The site on this target, a DUF86 domain-containing protein from a Deltaproteobacteria bacterium, poses a problem of mixed chemistry. Its helices and loops place aromatic and aliphatic side chains among hydroxyls, amides and charges, so a binder must cover nonpolar surface without leaving buried polar groups unpartnered.

The target sequence is: MLIIREDQMEVLGNYMLNKFENALVTHLNLYFPEKCEAMGESGVREMIRHGIAQAKSYGIVIEYQVSRYINLMFMLGKDFDTDSALPWASEILLNSSFEGTFAKIETLCRAADTHSK

The starting antibody Fv is: VH: DVQLQESGPSLVKPSQTLSLTCSVTGDSITKYQWSWIRKFPGNRLEYMGFVLYNGKTNYNPSLKSRISITRDTSKNQYYLDLNSVTTEDTATYYCANSTLKYWGQGTLVTVSA VL: DIVLTQSPATLSVTPGNSVSLSCRASQSVDLFLHWYQQKSHESPRLLIKYANQRVSGIPSRFSGSGSGTDFTLSINSVETEDFGMYFCQQGFGSTWTFGGGTKLEIK

Predicted starting complex, target first:
């Protein structure tokens, strides 16, 4: 039970992506209401789709981790992953020495929390 | 295994441009972040900057507009140009990957009349 | 810039004894502090990443601790190949910086 397989995500992904995207729109409007109002629902969905694609390029495909990645986009900017003012973001995302994507995402979120203080 | 090697002149005159090449083998420079670091006499290390897989750069503000880091993906090389050098730019120059785990051997560049 | 202050500047130790090297940051870098060893005529070698994570291939006598502003590199039972320079580096600020180094030498 239990292992989320990439090919199952892609095959079920259109159905599950719709459900995931809808849940994220609700979540993002709750936590980032001003940004979501400014960009509109279609803008929010474009951000979500960009985030899904960009996270996948770093090997981040588990829904919880992808949602964490997208939260960072709303906290730090759409292209935080390559922002020269945030050099820790690209270092963490490109670091092949992490034992899986969970540790990578947790490290990334920790940096973002420290940056915001 | 990723390997990096610096090449370029060992002596540069003041006011000239210091130009170095880092040759990367064992992986493509289009995948990662690639750095330049230097070590001054007296063992002080300075992070100079990097170029990303997408060509974006980050430069140490202390080097202002004197520094340029570029790349040639067809040769799997990236480059350092440091303009208007003085004797204070005498250092051992290193290229390194994004996590600073893989370093070149370093090349000493002396700035002298 | 985030200034990293390493102490002591020089540490003399008899092989077999244990030592601790200090790195203090001028502002919080949380866990984004890394440790390097550099021997004469060699490139720096990454020992510890993210304050306390030993890099694969680094002997278990090396360990790191701390978070925020105060960090320590510990070497249990120093061996003769351990002598050289040790640097801390912060990877959090918009400009990455190194400490001034600690020279570990034979007593």
């Amino acid at each position: 039970m239990l292992i989320i397989r990439e090919d199952q995500m892609e095959v079920l992904g259109n159905y599950m992506l719709n459900k995931f995207e809808n849940a994220l729109v609700t979540h993002l409007n709750l936590y980032f209401p001003e940004k979501c109002e400014a960009m509109g629902e279609s803008g929010v969905r474009e951000m979500i789709r960009h985030g899904i694609a960009q996270a996948k390029s770093y090997g981040i495909v588990i829904e919880y981790q992808v949602s964490r990645y997208i939260n960072l986009m709303f906290m730090l900017g759409k292209d935080f992953d390559t922002d020269s003012a945030l050099p820790w973001a690209s270092e963490i995302l490109l670091n092949s020495s992490f034992e899986g994507t969970f540790a990578k995402i947790e490290t990334l979120c920790r940096a973002a929390d420290t940056h915001s203080k | 295994d990723v390997q990096l090697q610096e090449s370029g002149p060992s002596l540069v005159k003041p006011s000239q441009t210091l130009s170095l090449t880092c040759s990367v083998t064992g992986d493509s420079i289009t995948k990662y972040q690639w750095s330049w670091i230097r070590k001054f006499p007296g063992n002080r290390l300075e992070y100079m900057g990097f170029v990303l897989y997408n060509g974006k750069t980050n430069y140490n503000p202390s080097l202002k507009s004197r520094i340029s880091i570029t790349r040639d993906t067809s040769k799997n090389q990236y480059y350092l140009d440091l303009n208007s050098v003085t004797t204070e730019d005498t250092a051992t120059y290193y290229c390194a990957n994004s996590t600073l785990k893989y370093w070149g051997q370093g090349t000493l560049v002396t700035v002298s009349a | 810039d985030i200034v990293l202050t390493q102490s002591p500047a020089t540490l003399s130790v008899t092989p077999g004894n244990s030592v601790s090297l200090s790195c203090r940051a001028s502002q919080s870098v949380d866990l984004f502090l890394h440790w390097y060893q550099q021997k004469s005529h060699e490139s720096p070698r990454l020992l510890i990443k993210y304050a306390n994570q030993r890099v694969s291939g680094i002997p278990s006598r090396f360990s790191g601790s701390g978070s925020g502003t105060d960090f320590t590199l510990s070497i249990n039972s120093v061996e003769t190949e351990d002598f050289g320079m040790y640097f801390c580096q912060q990877g959090f600020g918009s400009t990455w910086t190194f400490g001034g180094g600690t020279k570990l030498e034979i007593k």

Every structure and effect on binding here comes from computation, not experiment. Numbering is sequential along each chain. Binder residues are marked VH or VL, and all others belong to the target. Each step is compared with the parent sequence, the best design so far.

Problem: Evaluate VH Asn54Gly, VH Asn58Val and VL Phe32Trp together: is the predicted binder better, worse or equivalent?

Solution: Much worse, and the parent stays. In CDR-H2, VH Asn54 only grazes Thr82, while VH Asn58 hydrogen-bonds to the Ser84 backbone. In CDR-L1, VL Phe32 rests against Thr107, Arg110 and Ala111. Valine cannot make that hydrogen bond and tryptophan may crowd the helix, but the variant has no reliable pose and the causes cannot be separated.

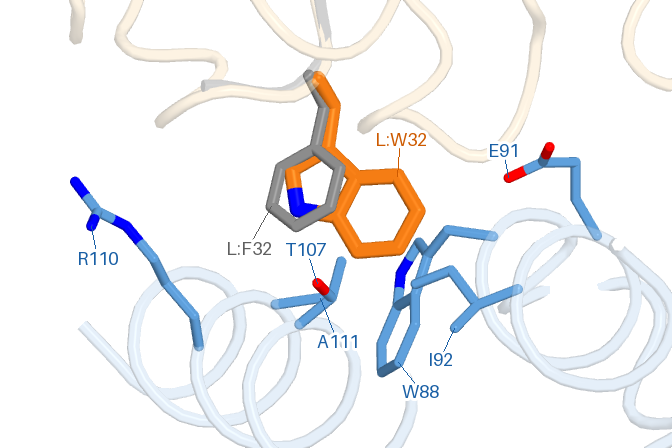
VL Phe32Trp is overlaid on the parent pose near Trp88, Thr107, Arg110 and Ala111, with the old side chain gray, the new one orange and target residues blue. The close-ups each come from a single predicted structure, whose polar contacts are dashed; some don't hold up in repeat predictions, and the text doesn't count them.

Problem: Characterise the predicted binding outcome of VH Tyr32Asn.

Solution: Improved binding, so the mutation is kept. Both the large ring and the small amide at this CDR-H1 position merely brush Leu94, so the contacts do not explain the gain.

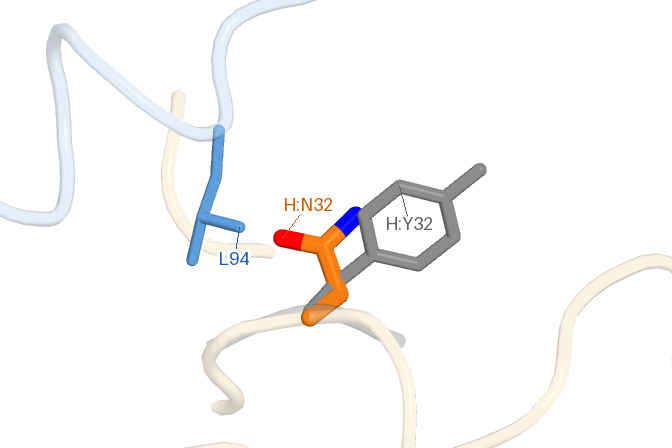
VH Tyr32Asn is shown with Leu94.

Problem: For VL Asp30Lys with VL Phe32Ile, in which direction does predicted binding move?

Solution: Upward, and both CDR-L1 mutations carry forward. VL Lys30 gives up the aspartate's salt bridge to Arg110 but still touches Thr114. VL Ile32 trades Thr107 for Trp88 and keeps Ala111, while VL Tyr50 gains contact with Ile92. A compact, branched side chain may suit this nonpolar patch, though neither mutation is tested alone.

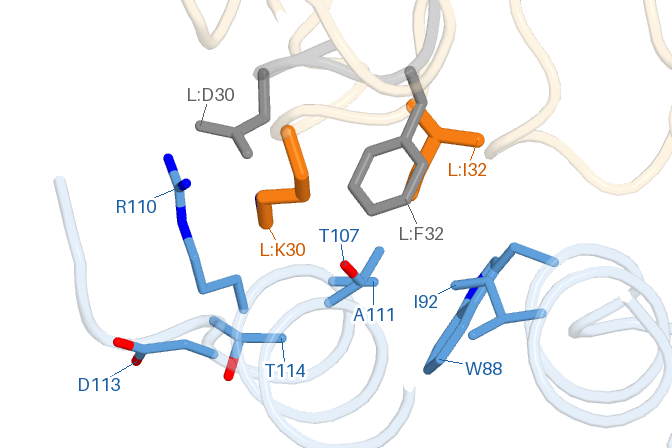
VL Asp30Lys and VL Phe32Ile are shown with Trp88, Arg110, Ala111 and Thr114.

Problem: Should I prioritize VH Ser98Gly when choosing which binders to make?

Solution: Yes, predicted binding rises, and this becomes the parent sequence. Either residue at this CDR-H3 position scarcely reaches Glu91. However, VH Thr99 now packs against Glu91, and VH Tyr53 and VH Lys56 regain contacts with Thr82, although VL Lys49 loses its hydrogen bond to Ser97. Glycine may let the loop settle differently.

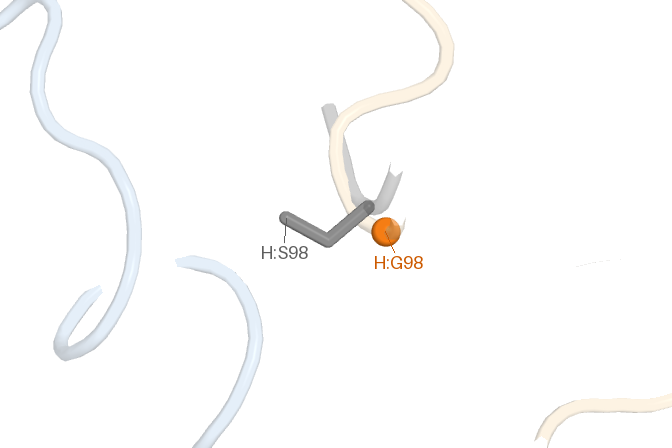
VH Ser98Gly is shown with no target residue near enough to draw.

Problem: Is VH Gln33Arg a predicted upgrade over the parent sequence?

Solution: No, it is a large downgrade and is set aside. VH Gln33, in CDR-H1, hydrogen-bonds to Ser90. Arginine is longer and charged, and this parent may not accommodate it, but without a dependable model of the complex the cause is unclear.

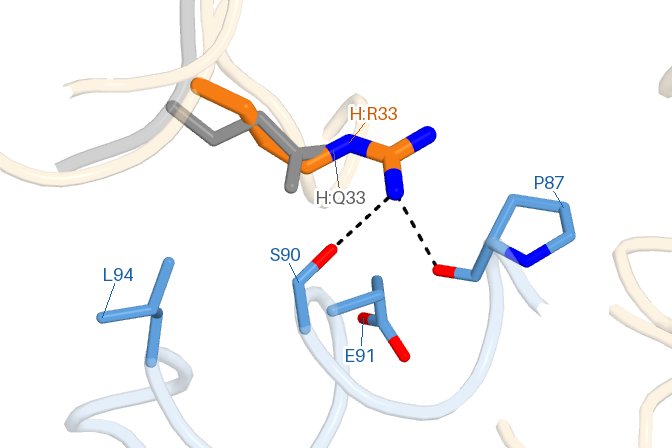
VH Gln33Arg is shown with Pro87, Ser90, Glu91 and Leu94.

Problem: Is the variant with VH Tyr53Arg, VH Thr99Lys and VL Gly91Asp predicted to bind more strongly than the parent?

Solution: No, far more weakly, and it is dropped. VH Tyr53, in CDR-H2, hydrogen-bonds to Tyr58 and lies against Thr82 and Leu94. VH Thr99 touches Glu91 and Asn95, and VL Gly91, in CDR-L3, skims Trp88. No convincing pose emerges, perhaps because the new charges are costly to bury.

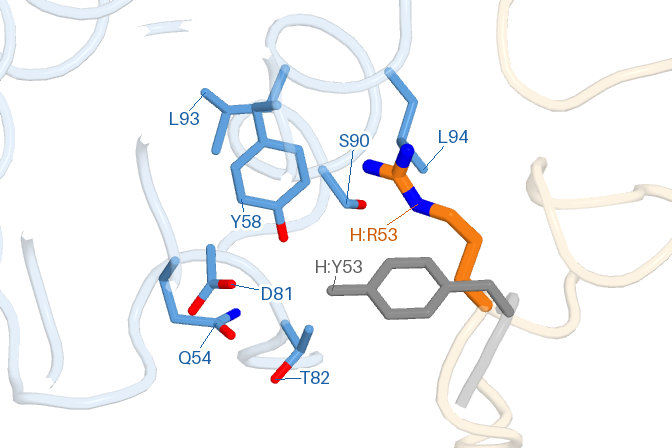
VH Tyr53Arg is overlaid on the parent pose near Tyr58, Thr82 and Leu94.

Problem: Evaluate VH Gly98Ile with VH Thr99Ser: is the predicted binder better, worse or equivalent?

Solution: Much worse, so the parent stands. Isoleucine adds bulk to CDR-H3 where glycine hardly meets Glu91, and serine removes a methyl from the residue touching Glu91 and Asn95. Either could unsettle the loop, and the variant cannot be placed with confidence.

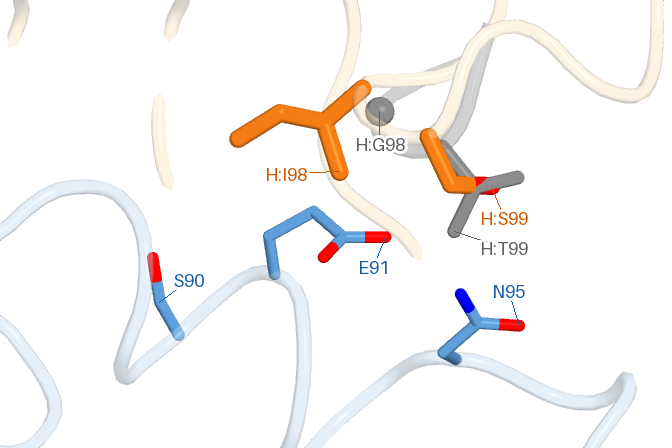
VH Gly98Ile and VH Thr99Ser are shown with Ser90, Glu91 and Asn95.

Problem: Characterise the predicted binding outcome of VL Tyr50Arg.

Solution: Severely impaired binding, and the tyrosine stays. This CDR-L2 residue hydrogen-bonds to Glu91 and Asn95 and packs against Glu91, Ile92, Phe98 and Thr107. Arginine could in principle pair with Glu91, yet yields no credible pose. The site probably needs the flat ring with its polar tip.

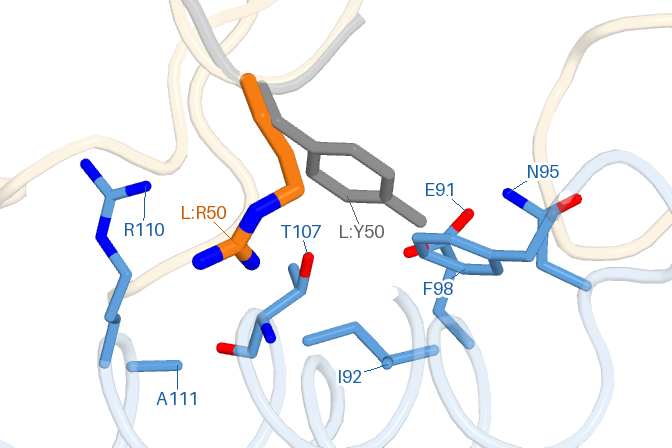
VL Tyr50Arg is overlaid on the parent pose near Glu91, Ile92, Asn95 and Phe98.

Problem: For VL Phe92Ser, in which direction does predicted binding move?

Solution: Steeply downward, so it is discarded. VL Phe92, in CDR-L3, lies against Trp88, and the serine variant has no well-defined pose. A small polar side chain probably leaves too much of the tryptophan ring uncovered.

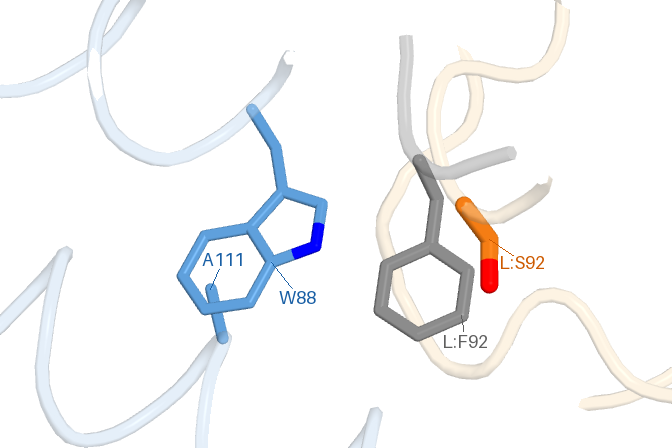
VL Phe92Ser is shown with Trp88 and Ala111.

Problem: Should I prioritize the combination of VH Tyr53His, VH Asn58Ala and VH Gly98Glu?

Solution: No, predicted binding falls sharply and the parent remains. Histidine may not reach Tyr58, alanine cannot hydrogen-bond to the Ser84 backbone as asparagine does, and glutamate brings a like charge toward Glu91. The modelled complex is too uncertain to show which matters.

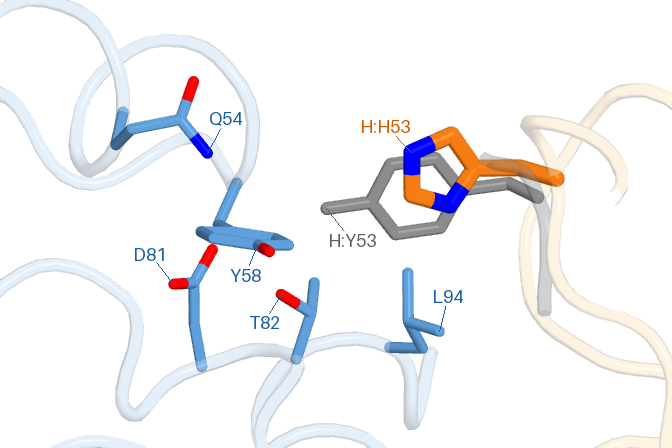
VH Tyr53His is overlaid on the parent pose near Tyr58, Thr82 and Leu94.

Problem: Is VL Ser94Met a predicted upgrade over the parent sequence?

Solution: No, it is a downgrade and is not kept. Both residues touch Ala85 from CDR-L3, so the longer side chain finds no new partner. Elsewhere, VL Lys49 recovers its hydrogen bond to Ser97 while VH Tyr53 leaves Thr82, suggesting that the extra bulk nudges the interface.

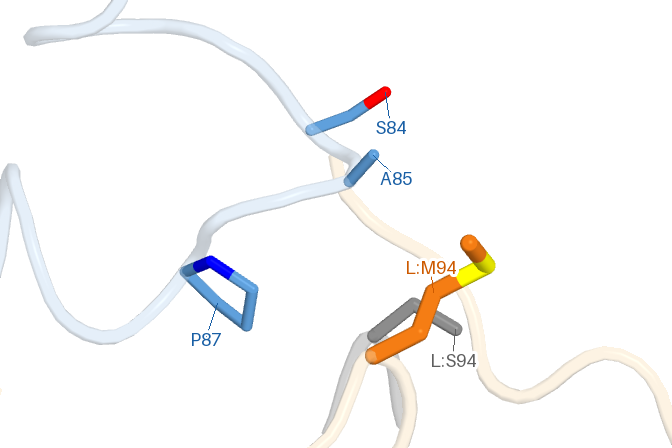
VL Ser94Met is shown with Ser84, Ala85 and Pro87.

Problem: Is the VL Trp96Leu variant predicted to bind more strongly than the parent?

Solution: No, more weakly, and the parent is retained. The CDR-L3 tryptophan spans Pro87 and Glu91, whereas leucine reaches only Pro87. The loss may arise because nothing replaces the contact with Glu91.

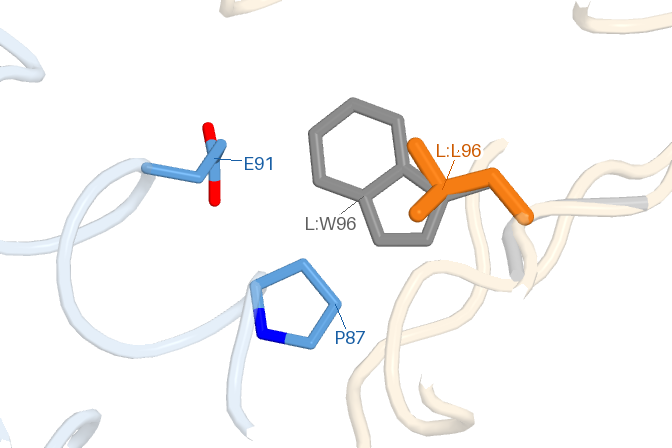
VL Trp96Leu is shown with Pro87 and Glu91.

Problem: Evaluate VH Tyr53Glu with VH Gly98Asp: is the predicted binder better, worse or equivalent?

Solution: Much worse, so neither is adopted. Glutamate removes the ring that meets Tyr58, Thr82 and Leu94, and aspartate sits near Glu91. Repulsion from this acid-rich surface is plausible, but there is no trustworthy pose to confirm it.

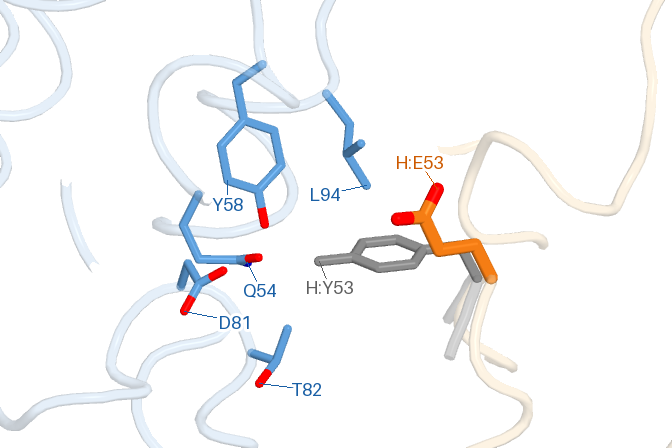
VH Tyr53Glu is overlaid on the parent pose near Tyr58, Asp81, Thr82 and Leu94.

Problem: Characterise the predicted binding outcome of VH Gln33Arg, VL Lys49Glu and VL Trp96Ile together.

Solution: Improved binding, and all three carry forward. VH Arg33 keeps the hydrogen bond to Ser90, adds one to the Pro87 backbone and forms a salt bridge with Glu91. In the framework, VL Lys49 had been that glutamate's partner, and VL Glu49 instead hydrogen-bonds to Asn95. VL Ile96 touches only Pro87. New hydrogen bonds also join VL His34 to Glu91, the VH Thr57 backbone to Ser84, and the backbones of VL Gly91 and Trp88.

The arginine alone fares badly, so context matters. Removing the tryptophan may make room for it, and removing the lysine may free Glu91, though no variant separates these effects.

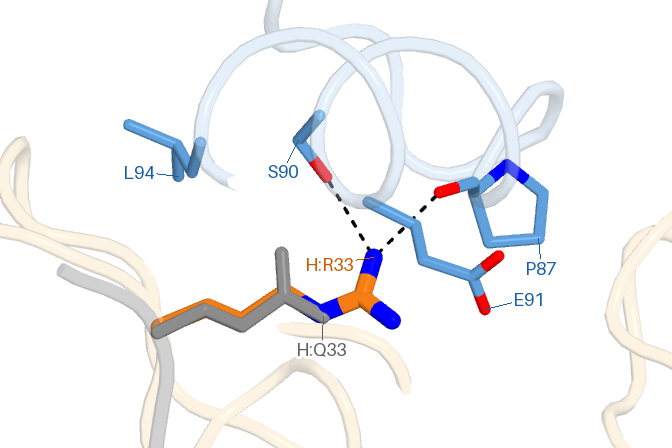
VH Gln33Arg is shown with Pro87, Ser90, Glu91 and Leu94.

Problem: For VL Tyr50Arg with VL Ser94Leu, in which direction does predicted binding move?

Solution: Far downward, leaving the parent unchanged. The tyrosine's contacts with Glu91, Asn95, Ile92, Phe98 and Thr107 are again at stake, and leucine adds bulk beside Ala85. The pose is unresolved. The arginine may suffice to explain this, given its earlier result alone.

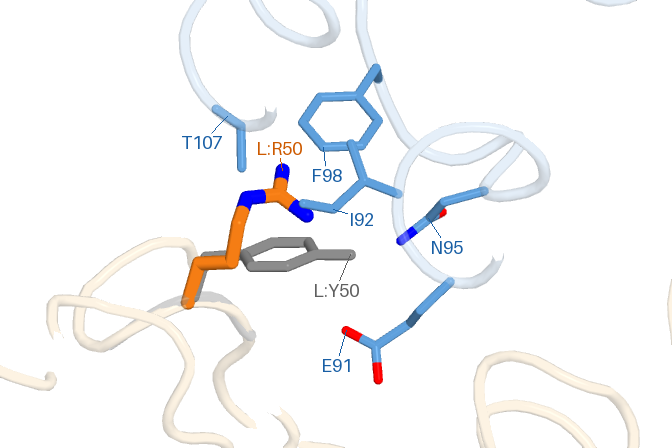
VL Tyr50Arg is overlaid on the parent pose near Glu91, Ile92, Asn95 and Phe98.

The best design carries VH Tyr32Asn, Gln33Arg and Ser98Gly with VL Asp30Lys, Phe32Ile, Lys49Glu and Trp96Ile. It has a confidently modelled interface and is predicted to bind far better than the start.

Its sequence is: VH: DVQLQESGPSLVKPSQTLSLTCSVTGDSITKNRWSWIRKFPGNRLEYMGFVLYNGKTNYNPSLKSRISITRDTSKNQYYLDLNSVTTEDTATYYCANGTLKYWGQGTLVTVSA VL: DIVLTQSPATLSVTPGNSVSLSCRASQSVKLILHWYQQKSHESPRLLIEYANQRVSGIPSRFSGSGSGTDFTLSINSVETEDFGMYFCQQGFGSTITFGGGTKLEIK

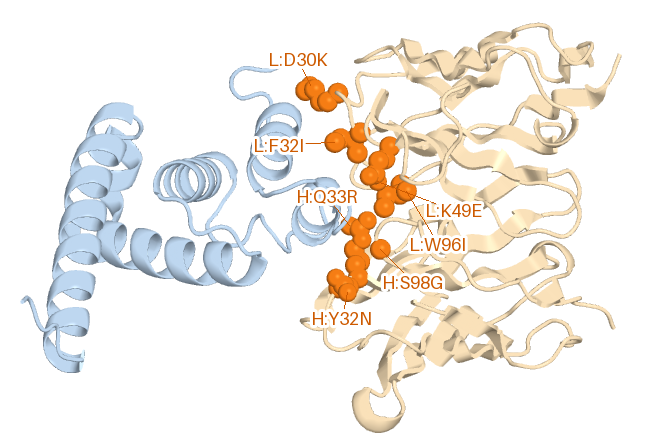
The final complex shows the target in pale blue, the binder in pale orange and side chains that differ from the start as orange spheres.

Against this target, the predictions favor aromatic side chains at VL 50, where tyrosine joins Glu91 and Asn95 to nearby nonpolar residues, and at VL 92, where phenylalanine covers Trp88. They favor arginine at VH 33 for Glu91 when accompanied by VL Glu49 and VL Ile96, and the pairing of VL Lys30 with VL Ile32 near Ala111. VH Tyr53 and VH Asn58 appear worth keeping for Tyr58 and Ser84, although they are only ever changed alongside other residues.

Small residues are favored elsewhere: asparagine at VH 32, glycine at VH 98 and serine at VL 94. The computed results argue against swapping the contacting rings at VL 50 and VL 92 for charged or small polar groups, adding bulk at VH 98 or VL 94, and making the VH 33 arginine change or shrinking VL 96 in isolation.